# Designing a minibinder for phenylglyoxylate dehydrogenase subunit gamma

How does a small protein hold on to a surface that mixes exposed backbone, nonpolar patches and charged side chains? Every polar group it buries gives up water and needs a new partner, while every nonpolar group must fit the space available. That is the problem facing a 71-residue minibinder on the gamma subunit of a bacterial NADH-dependent phenylglyoxylate dehydrogenase.

Target sequence, possibly one domain of the subunit: MLQLKLYGLGGQGVVTAAKVLASAIAIQEGRYAQAVPAYGHERRGAPVYADLIVDDEPILVKSFVYQPDYVLIFDLAVIEKGVNVTEGAHKNTCFVANSDKAPIEYPFSQGFGPVYYADATKIALEVLNIEIPNSAMLGAFAATGVVKIDSVCAALQEFFQGKAGDKNVEAARRCYTSIQRL

Starting binder: GRRRRKMLYVFFDFQKRDDGTKVARITPFFVDPDDGEMELVAEFEVPLSELDFDKVEEFIYELLEELEEEE

No experimental measurements are used here; all structures and binding effects are computational predictions. Each variant is compared with the parent, the best design so far, and its substitutions carry forward only if it improves on that parent. Substitutions always refer to the binder.

## 1. D13G+F14I

What happens when D13G+F14I shrinks two neighbors in the first strand?

Result: The variant is a far poorer predicted binder. In the parent, D13 only grazes target A33 and Q34, while F14 rests on target A22 and S23. Glycine's flexibility or the missing ring could be responsible, but no reliable pose emerges to tell us.

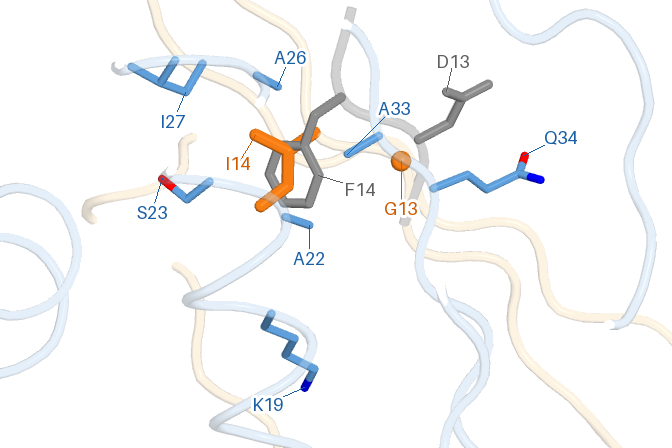
D13G+F14I near target A22, S23, A33 and Q34, with old side chains gray, new ones orange and target residues blue. Dashes in these pictures mark polar contacts in a single prediction; the text counts only contacts that most of the models share.

## 2. M7L+F14I

And if the pair is M7L+F14I, at opposite ends of that strand?

Result: Predicted binding is again much weaker. The parent's M7 lies against target H41, but the variant cannot be placed with confidence. The shared F14I becomes a suspect, although it is never tested alone.

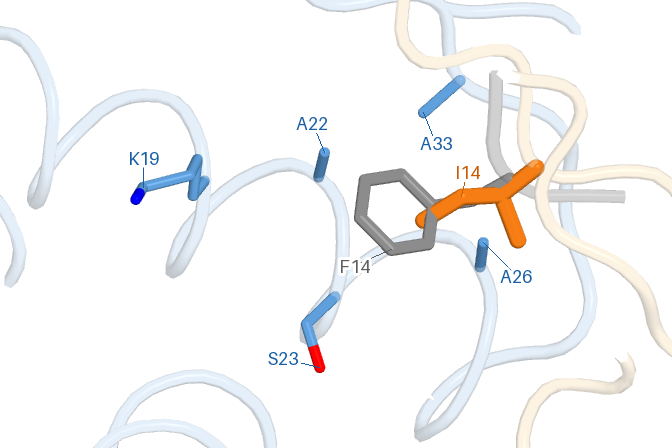
F14I beside target K19, A22, S23 and A26.

## 3. L8V+K22R

How does the conservative pair L8V+K22R fare, in the first and second strands?

Result: It is predicted to destabilize the complex. V8 keeps leucine's backbone hydrogen bond and packing with target Y39. R22 leaves target I27 to touch G30 and hydrogen-bond to the A26 backbone. Meanwhile, binder F12 loses target K19 and binder F14 loses target S23, which may outweigh the new bond.

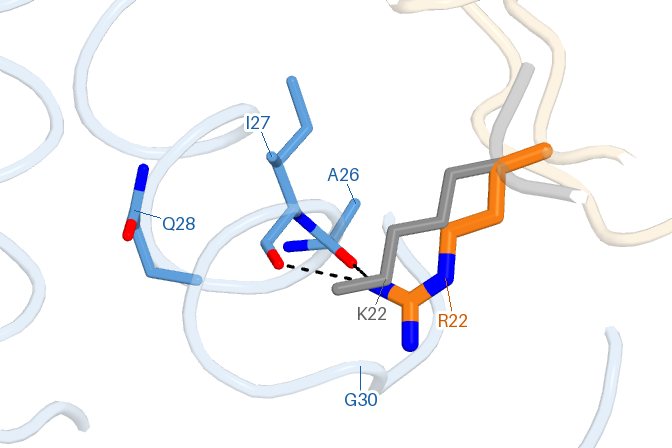
K22R near target A26, I27 and G30.

## 4. Y9W+K22M

What does Y9W+K22M do, enlarging one strand residue and uncharging another?

Result: This variant is predicted to bind far more weakly. W9 keeps tyrosine's contacts with target V36, A38 and F64 and adds P37, while M22 still leans on target I27. These contacts leave so large a drop unexplained.

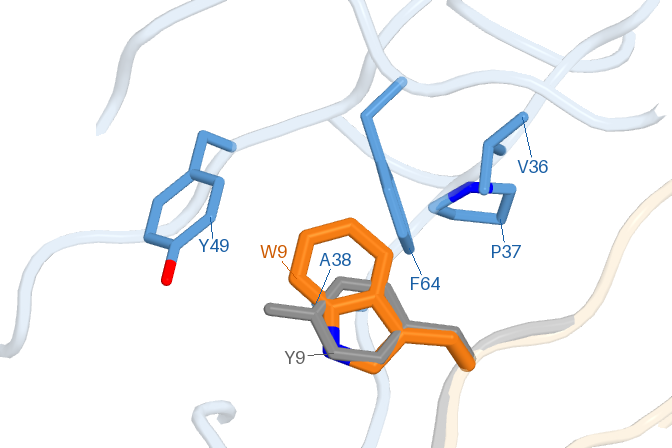
Y9W among target V36, P37, A38 and F64.

## 5. Y9F+F11D

Suppose Y9F+F11D removes a hydroxyl from the first strand and swaps a ring for an acid. What follows?

Result: Predicted binding is about unchanged, and the parent stays. F9 keeps its neighbors and adds target Y49. F11 had spanned target Q34, V36, K62, S63 and F64; D11 touches only V36 and K62, but forms a salt bridge with the lysine. Binder F29 shifts onto target V36 and F64, so charge pairing and repacking may together offset the lost ring.

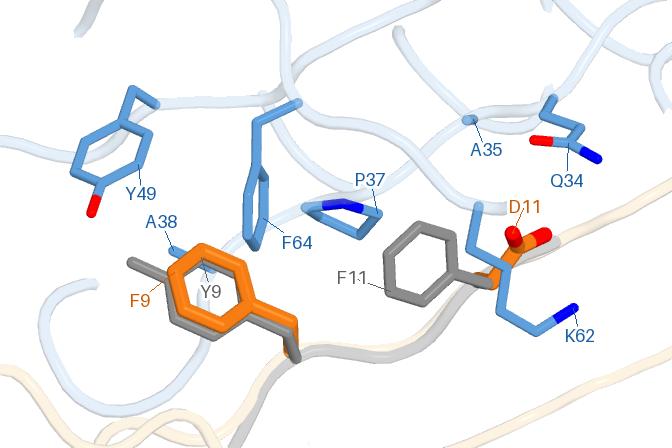
Y9F+F11D near target Q34, Y49, K62 and F64.

## 6. M7Q+L64A

What comes of M7Q+L64A, a polar residue in the first strand and a short one in the helix?

Result: The complex is predicted to be less stable. Q7 gives up methionine's contact with target H41, and A64 cannot reach target Y39 and G40 as leucine did. Binder V10 loses its backbone bond to target P37, and binder E57 its bonds to target K19 and Y39, suggesting a wider loosening.

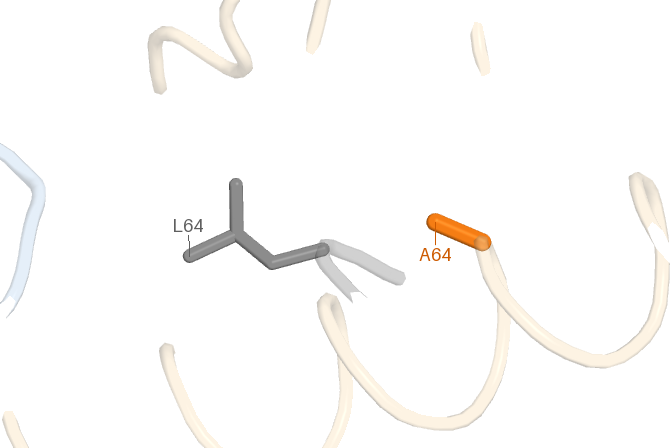
L64A with the old binder overlaid on the new pose, where no target residue is close enough to draw.

## 7. F14Y+L48D

How does the binder respond to F14Y+L48D, a hydroxyl on the first strand and a charge in a loop?

Result: Weaker binding is predicted. Y14 stays on target A22 and S23 and gains a backbone bond to A33, while D48 loses leucine's faint contact with target I27. Added polarity near this largely nonpolar helix face may be costly, but the contacts offer no clear cause.

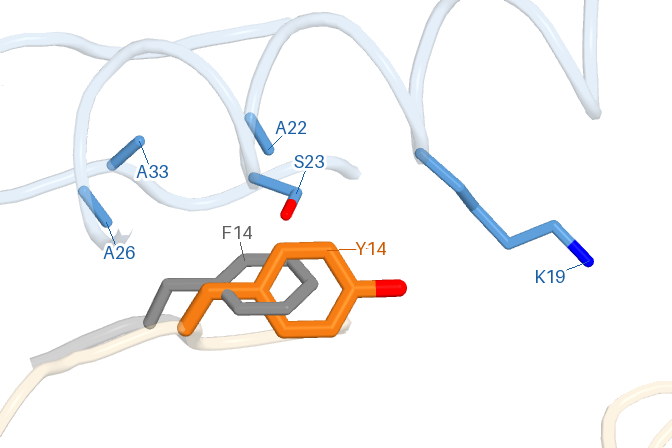
F14Y beside target A22, S23 and A33.

## 8. D13Q+F53W

What about D13Q+F53W, with a longer, neutral side chain in the first strand and a larger ring in the helix?

Result: The variant is a better predicted binder and becomes the parent. Where aspartate hardly reached the target, Q13 lies along target Q34 and K62, hydrogen-bonding to both and to the V61 backbone. Glutamine's amide can donate as well as accept, which suits these partners. W53 keeps target F159 and also covers K19, whose long hydrocarbon stem suits a broad ring. Either substitution, or both, could supply the gain.

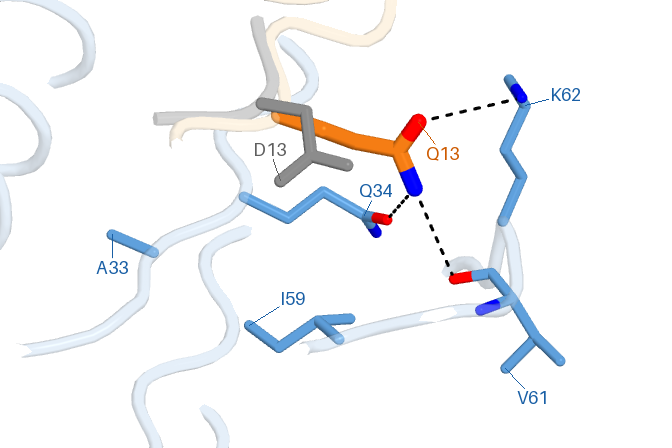
D13Q near target Q34, V61 and K62.

## 9. L8A+Q13I

On this new parent, what is the effect of L8A+Q13I in the first strand?

Result: The pair is predicted to destabilize the complex. A8 still packs on target Y39 and keeps the backbone bond. I13 touches target Q34, but its hydrocarbon side chain cannot replace glutamine's hydrogen bonds. That loss is a plausible cause, though the smaller A8 may contribute.

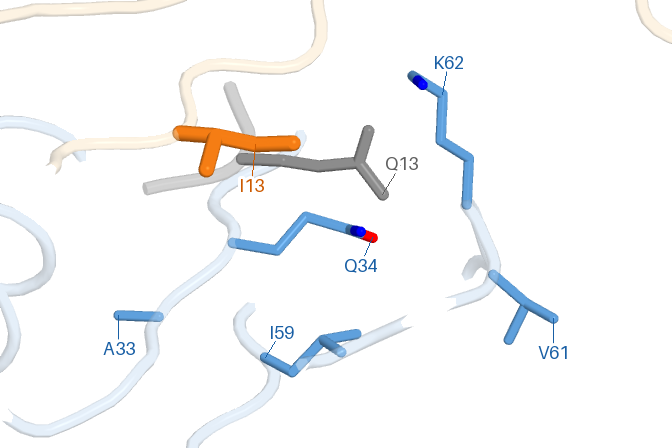
Q13I near target Q34, V61 and K62.

## 10. F11H+L48P

What if F11H+L48P puts a polar ring in the first strand and a proline in the loop?

Result: Predicted binding weakens sharply. H11 hydrogen-bonds to target Q34 but loses S63 and F64, while P48 touches target I27 just as leucine did. Binder Q13, T27 and F29 all stop packing on target K62. The new bond apparently fails to compensate, and proline may also strain the loop.

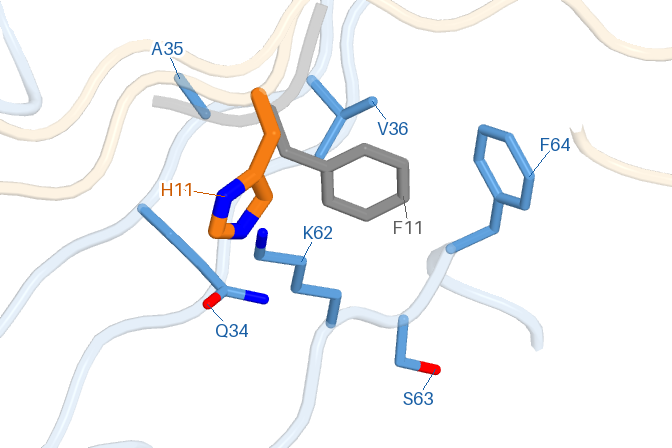
F11H among target Q34, V36, K62 and F64.

## 11. F11P+T27D

How does F11P+T27D play out across the first and second strands?

Result: We get a far poorer predicted binder. P11 no longer reaches target S63 or F64, and proline's constrained backbone generally fits strands badly. D27 adds a salt bridge to threonine's contact with target K62, but binder E43 loses its own bridge to that lysine, so one ion pair may merely replace another.

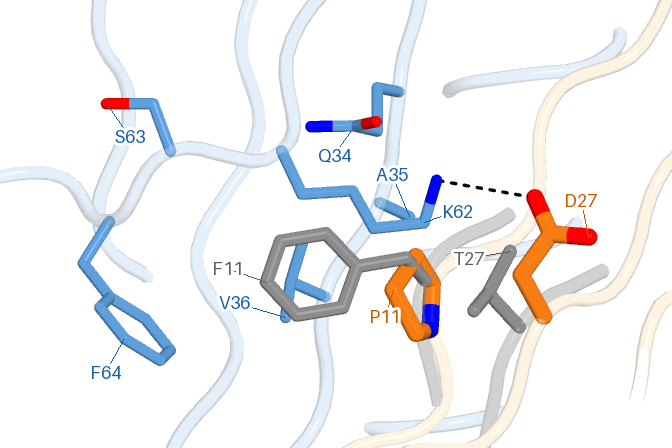
F11P near target Q34, V36, K62 and F64.

## 12. F11L+F14L

What happens when F11L+F14L trades two first-strand rings for leucines?

Result: The complex is predicted to be much less stable. L11 keeps target Q34 and K62 but loses V36, S63 and F64. L14 preserves this parent's packing on target A22 and A26 and its backbone bond to A33. The visible damage centers on position 11, although leucine may cover less surface at both sites.

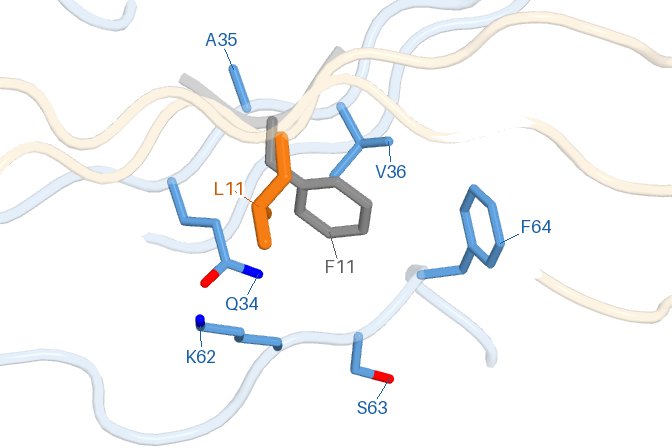
F11L among target Q34, V36, K62 and F64.

## 13. F11L+E57W

And F11L+E57W, which pairs that leucine with a large ring in the helix?

Result: This variant is predicted to bind more weakly. L11 again misses target S63 and F64. W57 packs on target Y39 and hydrogen-bonds to it, but forfeits glutamate's salt bridge with target K19. Binder L8 loses both its packing and its backbone bond with target Y39, perhaps displaced by the bulky ring.

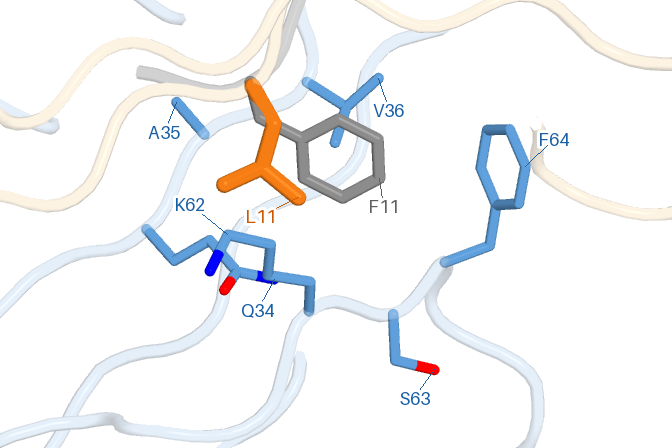
F11L near target V36, K62, S63 and F64.

## 14. Y9F+V10I

What do two small first-strand changes, Y9F+V10I, add up to?

Result: They give a poorer predicted binder. F9 again adds target Y49, and I10 keeps valine's backbone bond to target P37 and packing on Y39. However, binder E57 loses its hydrogen bond to target Y39, and binder L64 leaves target G40. Since Y9F appears in the neutral variant 5, crowding by I10 is a reasonable but unproven explanation.

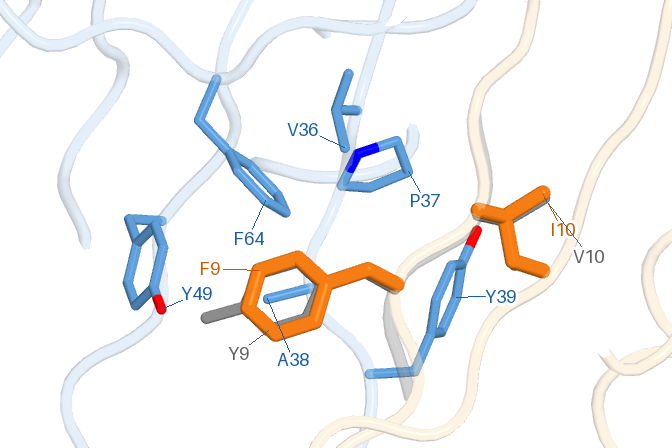
Y9F+V10I near target P37, Y39, Y49 and F64.

## 15. K22R+L64K

How does K22R+L64K fare, with arginine in the second strand and lysine in the helix?

Result: The predicted stability of the complex hardly changes, so the parent remains. R22 only brushes target I27, losing lysine's hydrogen bond to its backbone. K64 lies on target Y39 and G40 as leucine did. Lysine's methylene chain can apparently stand in for leucine here, whereas the alanine in variant 6 falls short.

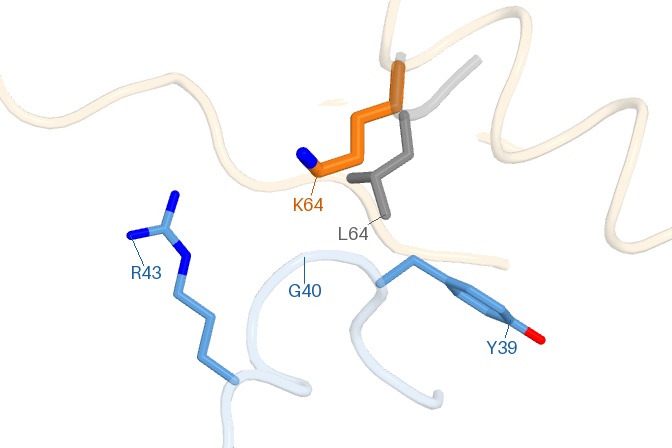
L64K beside target Y39, G40 and R43.

## 16. F11W+L64A

What follows when F11W+L64A enlarges a strand residue and trims a helix residue?

Result: Predicted binding is weaker. W11 hydrogen-bonds to target Q34 but loses V36, S63 and F64, while binder Q13 loses its own bond to target Q34. A64 again makes no lasting contact. Both substitutions give up packing, so either may be responsible.

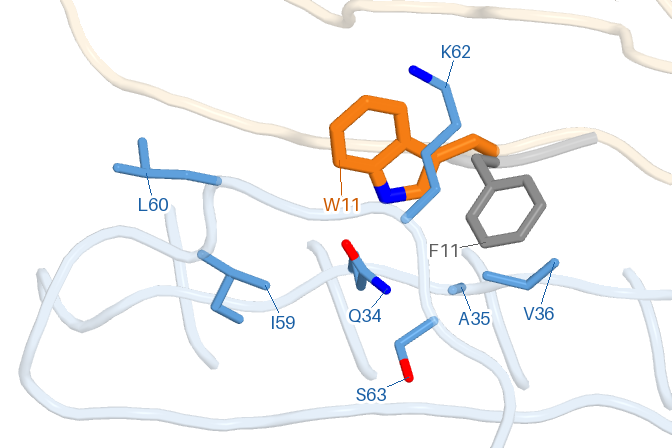
F11W near target Q34, V36, K62 and S63.

## 17. F12Y+E71Q

What does F12Y+E71Q do, adding a hydroxyl in the first strand and neutralizing the terminal side chain?

Result: The variant is predicted to bind more tightly and becomes the parent. Y12 keeps phenylalanine's packing on target K19 and P37 and its backbone bond to A35, and adds a hydrogen bond to target Y39. Binder Y9 now bonds to target Y49, and binder F14 reaches target K19 and F159. Position 71 has no steady target contact before or after, so F12Y is the likelier cause, although a charge effect remains possible.

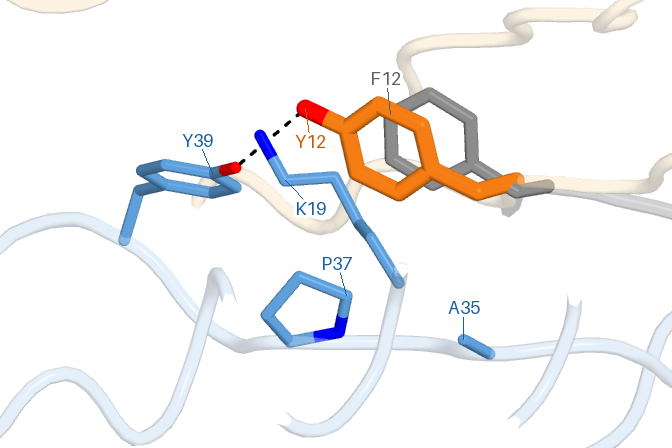
F12Y among target K19, A35, P37 and Y39.

## What does this target want from a binder?

The best design carries F12Y+D13Q+F53W+E71Q. It is a far better predicted binder than the starting design, with a confidently modelled interface.

Final binder: GRRRRKMLYVFYQFQKRDDGTKVARITPFFVDPDDGEMELVAEFEVPLSELDWDKVEEFIYELLEELEEEQ

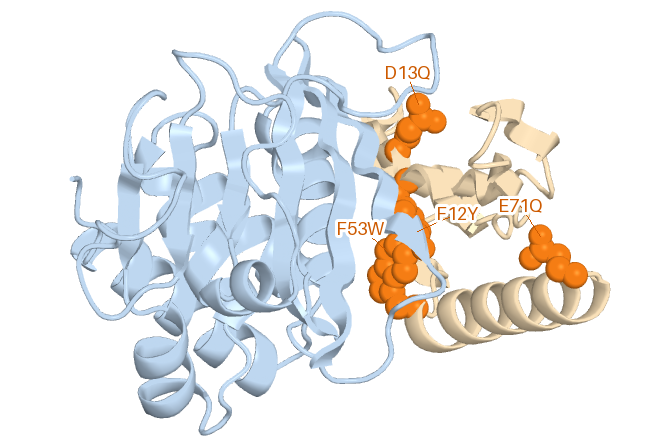
The final complex, with the target pale blue, the binder pale orange and side chains that differ from the start as orange spheres.

The predictions favor a binder strand whose L8, V10 and Y12 pair, backbone to backbone, with target Y39, P37 and A35. Along it, they favor rings of particular sizes: Y9 and F11 over target V36 and F64, Y12 on target K19 and P37, and F14 against the target helix around A22. Hydrogen-bonding side chains suit places where a partner waits, as binder Y12 finds in target Y39 and binder Q13 in target Q34.

From the binder's helix, the preferred design places W53 on target K19 and F159. Position 64 appears to need enough length to reach target Y39 and G40, which leucine or lysine provides.

The predictions disfavor variants with isoleucine or leucine at 14, tryptophan at 9, or alanine at 64. Every variant replacing F11 also does worse, except the one with aspartate, which pairs with target K62. Because all substitutions come in pairs, these preferences remain inferences, but they suggest that a new bond helps most when the existing packing survives.